# Mutating a nanobody against an anti-sigma factor antagonist

The target was an anti-sigma factor antagonist from Clostridiaceae.

Target sequence: MIIETYIQEHIKIVKISGEVNFENYREFGEGLMRSIKGSHNILLDLEGLTYLNSMGLSCIVKAYAFVKKDKRDFKLCALKEPIKKLFTITKLDKMIALYETLEDARSAYKK

Starting nanobody, numbered sequentially like the target: QVQLQESGGGLVQAGGSLRLSCAASGSFSSFFGIGWYRQAPGKEREQVAGIYAEVLTKYADSVKGRFTISRDNDTVYLQMNSLKPEDTAVYYCAALPDRFTALDLGLRYWGQGTQVTVSS

The predicted pose of the binder on its target:
């Protein structure tokens, strides 16, 4: 899996591609935590994420908790249906803002 | 096989407090999430509180500020303060396993429930 970051309109976009599984979830968690440091609001772009297990989901939840404790916003976008289901069945979709597209999420940040 | 056992229910007057406990036959460290649900007569079961990834807590709006979920190794607690008659329900502990995929979504382990009755 690959983590790429860039800043656009004062938002740090963290793009995740590939699979997060039992073999790499620790590396993913460490990379994600490094990516969210700083003062920017965070947008996770999950368009390229094709598989996520419970350990990977835990990494995302820990990142969310850190950013929220730091009084910054944390949003997700472009979830594939199997991954979106992980959030709905756990009811995490009621706590963490999910958007269909990158542009929808960016529009939400402009308010 | 995971077994969950609730305790701490009972009869209490409005404004009172109760502390529910949930013990697992194994360690809670093997679960992604642990939560409390409740079901009043004639109503659907609803989530009251949950703790996910050991760090993220969630509460129903109806209990925010009054209820607190916490965890101590192999036991999860629900501290319920300022109880109201509408909190009367059977309270269930539930655990979401850490080994789930899209195919295993929806799997939960449930306790048998403990009755909480709040008199006016």
């Amino acid at each position: 899996m690959i983590i790429e970051t860039y800043i656009q309109e004062h938002i740090k976009i963290v793009k995740i591609s590939g699979e997060v599984n039992f073999e790499n979830y620790r590396e993913f968690g460490e990379g994600l935590m490094r990516s969210i440091k700083g003062s920017h609001n965070i947008l996770l772009d999950l368009e390229g994420l094709t598989y996520l297990n419970s350990m990977g989901l835990s990494c995302i939840v820990k990142a969310y908790a850190f950013v929220k404790k730091d009084k910054r916003d944390f949003k997700l976008c472009a979830l594939k249906e199997p991954i979106k289901k992980l959030f709905t069945i756990t009811k995490l979709d009621k706590m963490i803002a999910l958007y269909e597209t990158l542009e929808d999420a960016r529009s939400a940040y402009k308010k | 096989q995971v077994q969950l056992q609730e305790s701490g229910g009972g009869l209490v007057q409005a404004g009172g407090s109760l502390r529910l406990s949930c013990a697992a036959s194994g360690s809670f460290s093997s679960f992604f999430g642990i939560g409390w649900y409740r079901q009043a007569p004639g109503k659907e079961r609803e989530q009251v509180a949950g703790i996910y990834a050991e760090v993220l807590t969630k509460y129903a709006d109806s209990v925010k500020g009054r209820f607190t979920i916490s965890r101590d190794n192999d036991t999860v607690y629900l501290q319920m303060n300022s109880l109201k008659p509408e909190d009367t329900a059977v309270y269930y502990c539930a655990a979401l396993p850490d080994r789930f995929t899209a195919l295993d979504l929806g799997l939960r382990y449930w306790g048998q429930g403990t009755q909480v009755t709040v008199s006016s």

All structures and effects on binding described here were computed rather than measured.

## Round 1: L56->S

L56->S appeared detrimental to predicted binding. In the binder's CDR2, L56 had packed against target V61, Y64 and M95, a largely nonpolar patch on two helices. With serine, the complex could not be modelled reliably, probably because so small and polar a side chain could not cover that patch. The starting design remained the current lead.

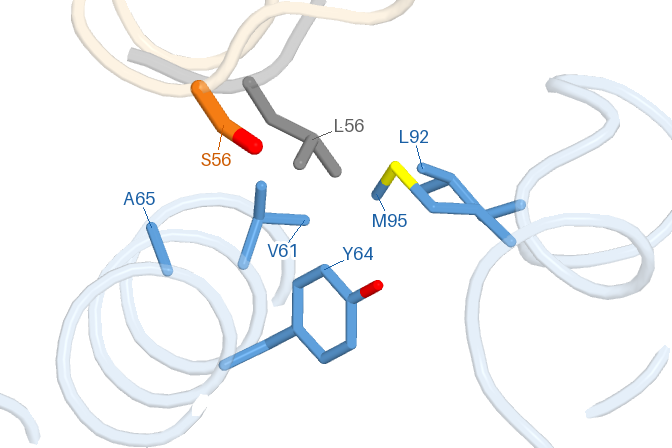
L56->S, with the old side chain in gray, the new one in orange, and target V61, Y64, A65, L92 and M95 in blue. Each close-up shows one of several predicted models, with close polar atoms joined by dashes; the description keeps to bonds found in a majority of the models.

## Round 2: K58->S

The binder bearing K58->S was predicted to engage the target more tightly than the current lead did, and took its place. This CDR2 position packed against target M95 both before and after, so the contacts did not explain the gain. Removing a flexible, positive side chain near target K91 and K94 may have helped.

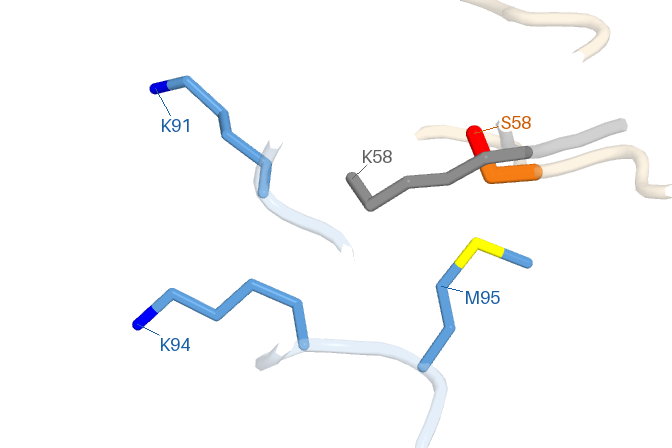
K58->S beside target K91, K94 and M95.

## Round 3: L56->K + A102->P

With L56->K + A102->P, the binder's predicted hold loosened greatly, and the pair was discarded. Binder L56 had lain against target V61, Y64 and M95, and A102 in CDR3 against target P82 and L86. The variant had no dependable placement. Either a charge on the nonpolar patch or a proline constraining CDR3 could have been responsible.

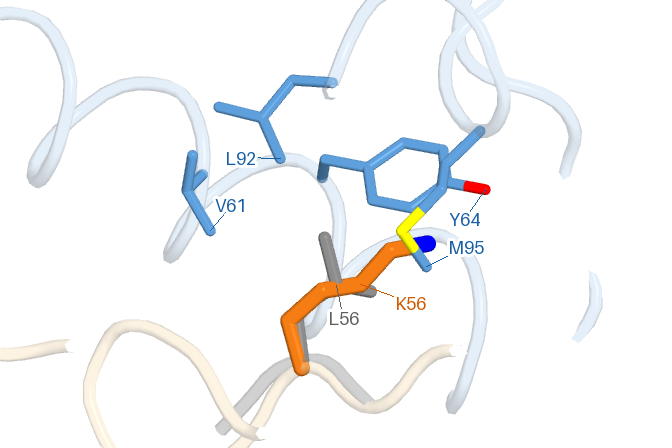
L56->K near target V61, Y64, L92 and M95, with the variant overlaid on the earlier design's pose.

## Round 4: A53->H + F100->L

The computed verdict on A53->H + F100->L was a large loss, and neither was kept. Binder A53 in CDR2 had sat against target S58, V61 and K62. Binder F100 in CDR3 had made backbone hydrogen bonding with target S54 and packed on S54, L57, L86 and T90. No convincing complex emerged. Histidine may have crowded the helix face, or leucine may have underfilled the ring's space.

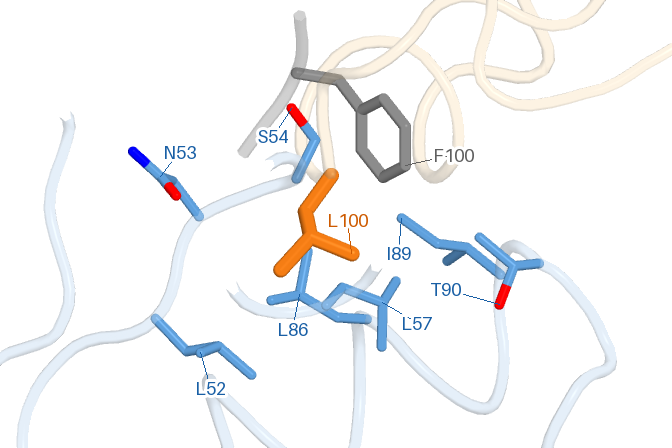
F100->L near target S54, L57, L86 and T90, with the variant superimposed on the earlier design's pose.

## Round 5: F32->N + F100->Y

F32->N + F100->Y appeared highly detrimental to predicted binding and was rejected. Binder F32 in CDR1 had packed on target L57, S58, T90 and L92, sharing L57 and T90 with binder F100. Once both were changed, the binder's position became uncertain. Each mutation brought a polar group into this largely hydrophobic cluster, a plausible cost, though their shares could not be separated.

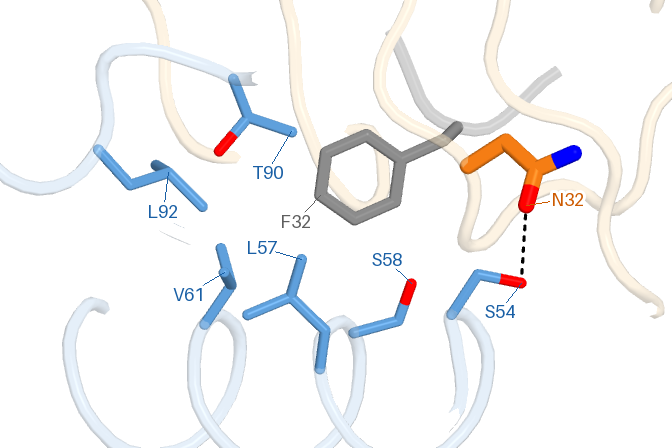
F32->N among target S54, L57, S58, V61, T90 and L92.

## Round 6: L56->Y + T101->Y

The binder bearing L56->Y + T101->Y was predicted to engage the target far less tightly than the current lead, which stood. Binder L56 had covered target V61, Y64 and M95, whereas T101 in CDR3 had only grazed target Y51, L86 and I89. The model found no trustworthy arrangement, perhaps because one or both bulky rings lacked room.

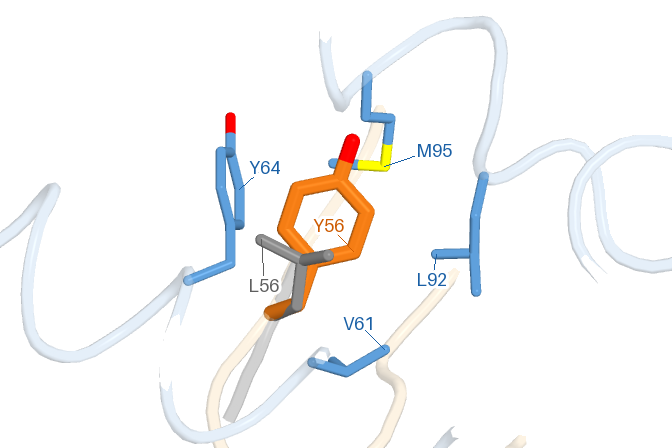
L56->Y near target V61, Y64, L92 and M95, with the variant placed on the earlier design's pose.

## Round 7: F32->P + A102->W

With F32->P + A102->W, the modelled hold weakened sharply, and both were dropped. The variant could not be placed with confidence. Proline removed the binder ring that had spanned target L57, S58, T90 and L92, while tryptophan added great bulk where alanine had met target P82 and L86. Lost packing, crowding or both may have contributed.

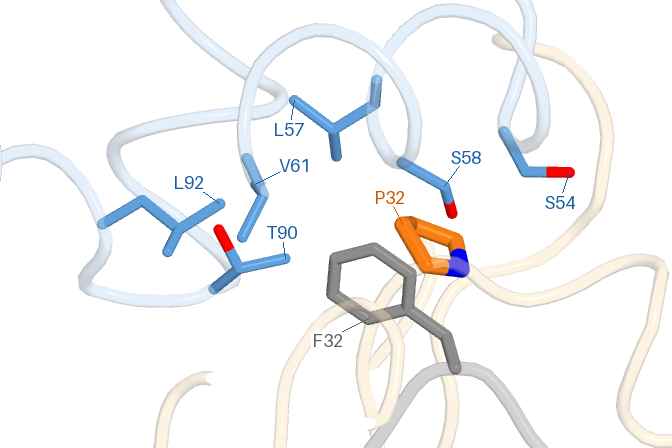
F32->P beside target L57, S58, V61, T90 and L92.

## Round 8: F32->Y + R99->L

For F32->Y + R99->L, the prediction was a large loss, leaving the current lead unchanged. Tyrosine added a hydroxyl to the binder ring that had rested against target L57, S58, T90 and L92. Leucine shortened and neutralized R99 in CDR3, which had packed on F22 in a target loop. Without a reliable model of the complex, neither mutation could be singled out.

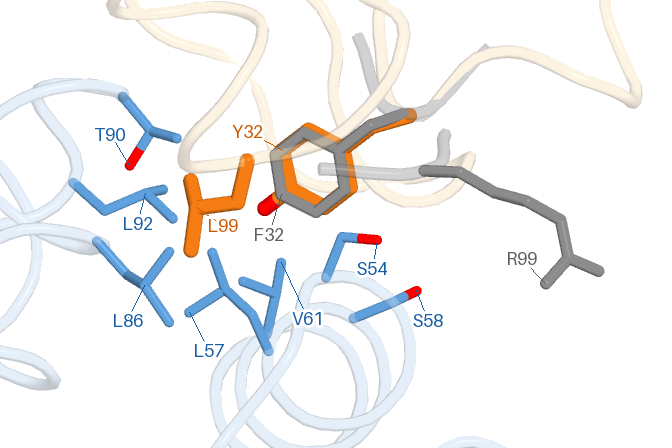
F32->Y + R99->L, overlaid on the earlier design's pose, with target L57, S58, T90 and L92.

## Round 9: G33->L + D98->L

G33->L + D98->L appeared strongly beneficial to predicted binding, and the pair joined K58->S in the current lead. In CDR3, L98 kept the backbone hydrogen bond that D98 had made to target S54 and added packing on target M55. Leucine plausibly suited that methionine better than a carboxylate had.

Binder position 33 in CDR1 made no lasting target contact with either residue. However, binder F32 now reached target V61, and binder Y52 packed on target T90, so replacing the flexible glycine may have repositioned the loops. Neither mutation was tested alone, and the credit belonged to the pair.

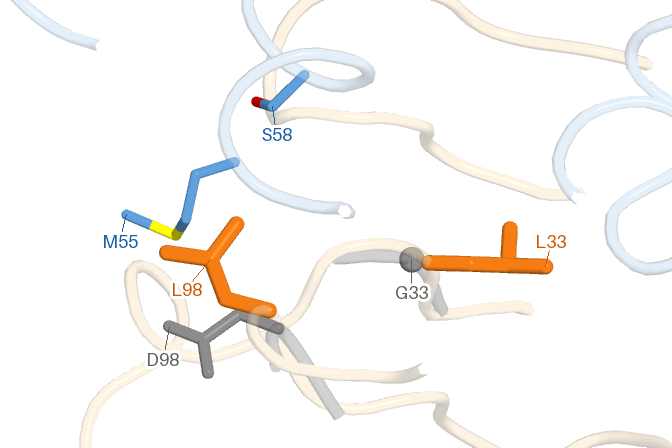
G33->L + D98->L, shown with target M55 and S58.

## Round 10: A102->L

The binder bearing A102->L was predicted to engage the target about as tightly as the current lead, which was retained. Binder A102 now packed on target K85, and leucine extended that contact to L86 on the same helix. The larger side chain fitted, but the extra packing brought no clear benefit.

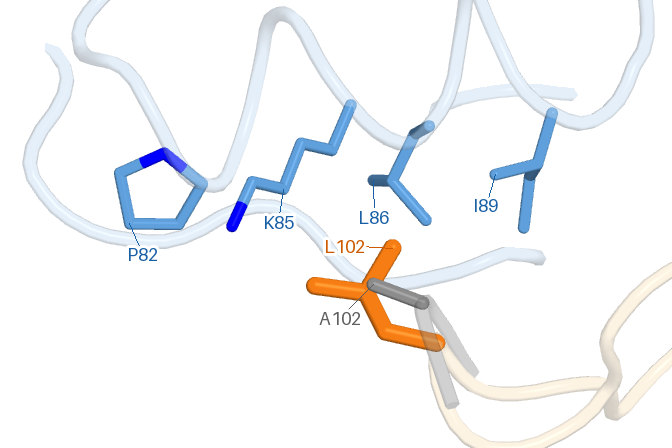
A102->L alongside target P82, K85, L86 and I89.

## Round 11: F100->Y

With F100->Y, the predicted hold loosened, and phenylalanine was kept. Binder F100 had packed on target S54, I89 and T90 and made a backbone hydrogen bond to S54. Tyrosine lost that bond and only brushed target N53 and S54. Although binder L105 gained target L86, binder L56, R99 and A102 lost target A65, F22 and K85, respectively. The hydroxyl probably fitted poorly and shifted the wider interface.

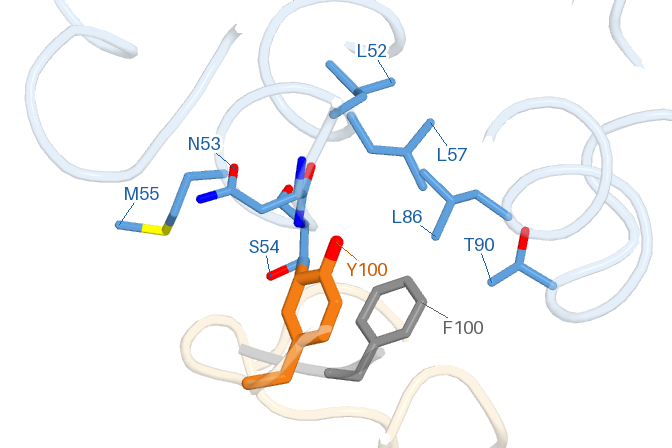
F100->Y near target N53, S54, L57, L86 and T90.

## Round 12: D104->L

The computed verdict on D104->L was neutral, and it was not carried forward. Both side chains at this CDR3 position scarcely reached target I89. Trading a charge for a hydrophobic group probably achieved little because there was almost nothing to pack against.

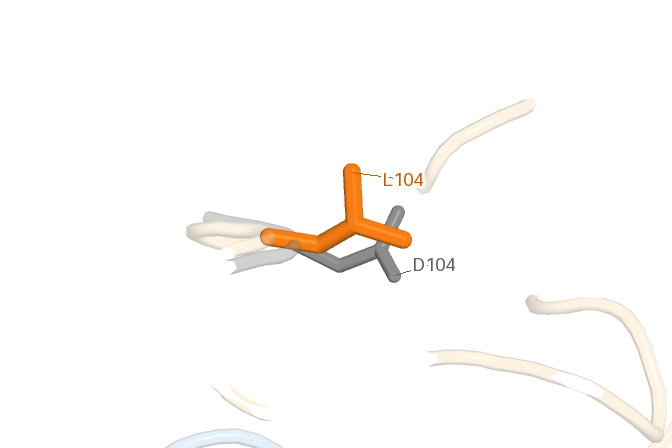
D104->L, with no target residue close enough to be drawn.

## Round 13: L56->R + F100->L

L56->R + F100->L appeared severely detrimental to predicted binding and was set aside. Binder L56 had covered target V61, Y64, A65 and M95, while F100 had packed on target S54, I89 and T90. The variant yielded no credible pose. Placing a charge on one nonpolar patch while removing a ring from another may have weakened both regions.

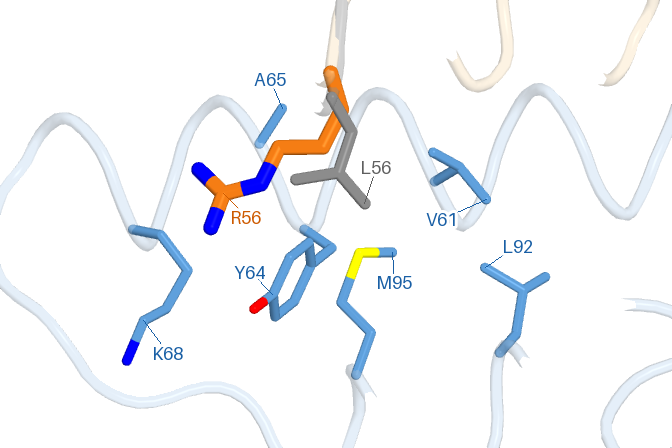
L56->R near target V61, Y64, A65, K68 and M95.

## Round 14: F32->Y + F100->W

The binder bearing F32->Y + F100->W was predicted to engage the target less tightly than the current lead, and was not adopted. Binder Y32 formed a hydrogen bond to target T90 and still packed on L57 and T90, but lost S58, V61 and L92. Binder W100 kept the phenylalanine's contacts and added target L57 and L86, while binder L33 reached T90. These additions apparently did not compensate for the lost packing or the accommodation of larger rings, though neither mutation was isolated.

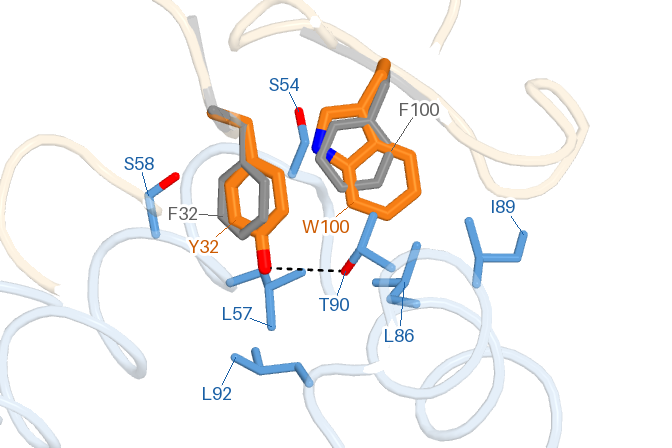
F32->Y + F100->W among target S54, L57, S58, L86, I89, T90 and L92.

## Round 15: L56->I

With L56->I, the modelled hold slackened, so leucine stayed. Isoleucine still packed on target Y64, A65 and M95 but no longer on V61, and binder S58 lost target M95. The two isomers are similarly hydrophobic but branch at different carbons, which suggested that shape mattered here as well as nonpolar character.

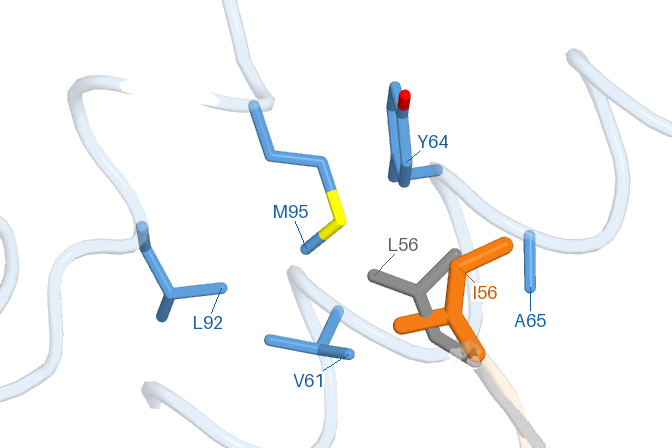
L56->I beside target V61, Y64, A65, L92 and M95.

## Round 16: A53->V + A102->L

The prediction for A53->V + A102->L was a gain, and both entered the current lead. Binder V53 met the same target residues as alanine had: S58, V61 and K62. Binder L102 added target L86 to its contact with K85, and binder R99 gained target M55. Because A102->L alone had been neutral on the same background, valine probably made the difference, by itself or in concert with the leucine. It may have filled the space against the helix more snugly.

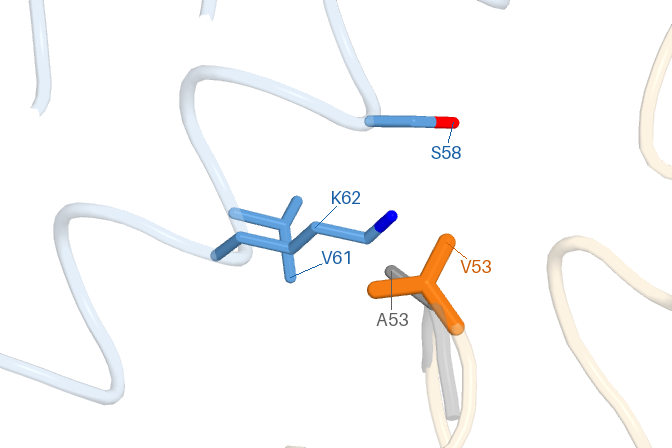
A53->V against target S58, V61 and K62.

## Round 17: S30->N + I34->V

S30->N + I34->V appeared inconsequential for predicted binding, and the current lead was retained. Neither CDR1 position made persistent contact with the target before or after, which probably explained why these conservative mutations mattered so little.

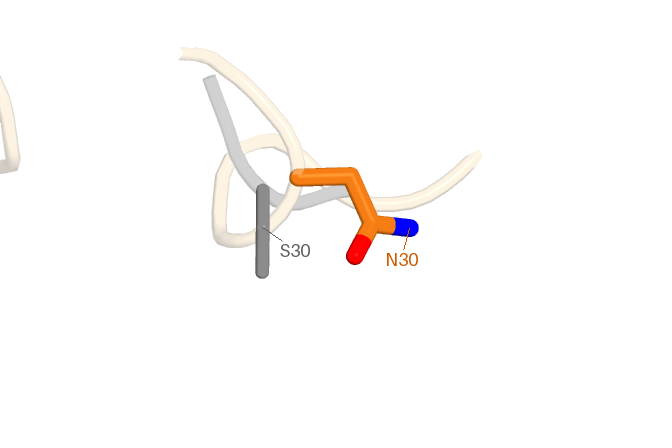
S30->N, with no target residue near enough to be shown.

## The resulting design

The best design came from round 16 and carried G33->L + A53->V + K58->S + D98->L + A102->L. Its interface was modelled with confidence, and its predicted binding was far better than that of the starting nanobody.

Final sequence: QVQLQESGGGLVQAGGSLRLSCAASGSFSSFFLIGWYRQAPGKEREQVAGIYVEVLTSYADSVKGRFTISRDNDTVYLQMNSLKPEDTAVYYCAALPLRFTLLDLGLRYWGQGTQVTVSS

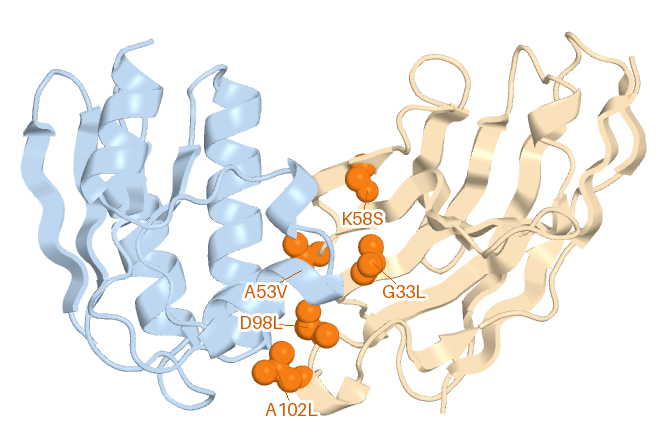
The final complex, with the target in pale blue, the binder in pale orange, and side chains that differ from the start as orange spheres.

## What this target wants from a binder

The predictions favored closely fitted nonpolar side chains against the target's helices. Binder F32 covered target L57, S58, V61, T90 and L92. Binder F100 packed on target S54, L86, I89 and T90 and made a backbone hydrogen bond to S54. Binder L56 covered target V61, Y64, A65 and M95. Every variant that altered one of these three fared worse, although position 32 was only changed alongside other mutations.

Around this core, the models favored a small branched valine at binder position 53, serine over lysine at 58, and leucine at 98 against target M55, together with leucine at 33. Leucine at binder position 102 was accommodated but neutral alone. Support came from binder Y52, which hydrogen bonded to the backbone of target T90 and packed on T90, L92 and M95. Binder V55 lay against target K62 and A65, and binder R99 against target F22 and M55.

The predictions argued against polar, charged or differently shaped residues at binder position 56, and against adding a hydroxyl to, enlarging or removing the rings at 32 and 100. They offered no reward for extra hydrophobicity at position 104, which lay almost beyond the target's reach.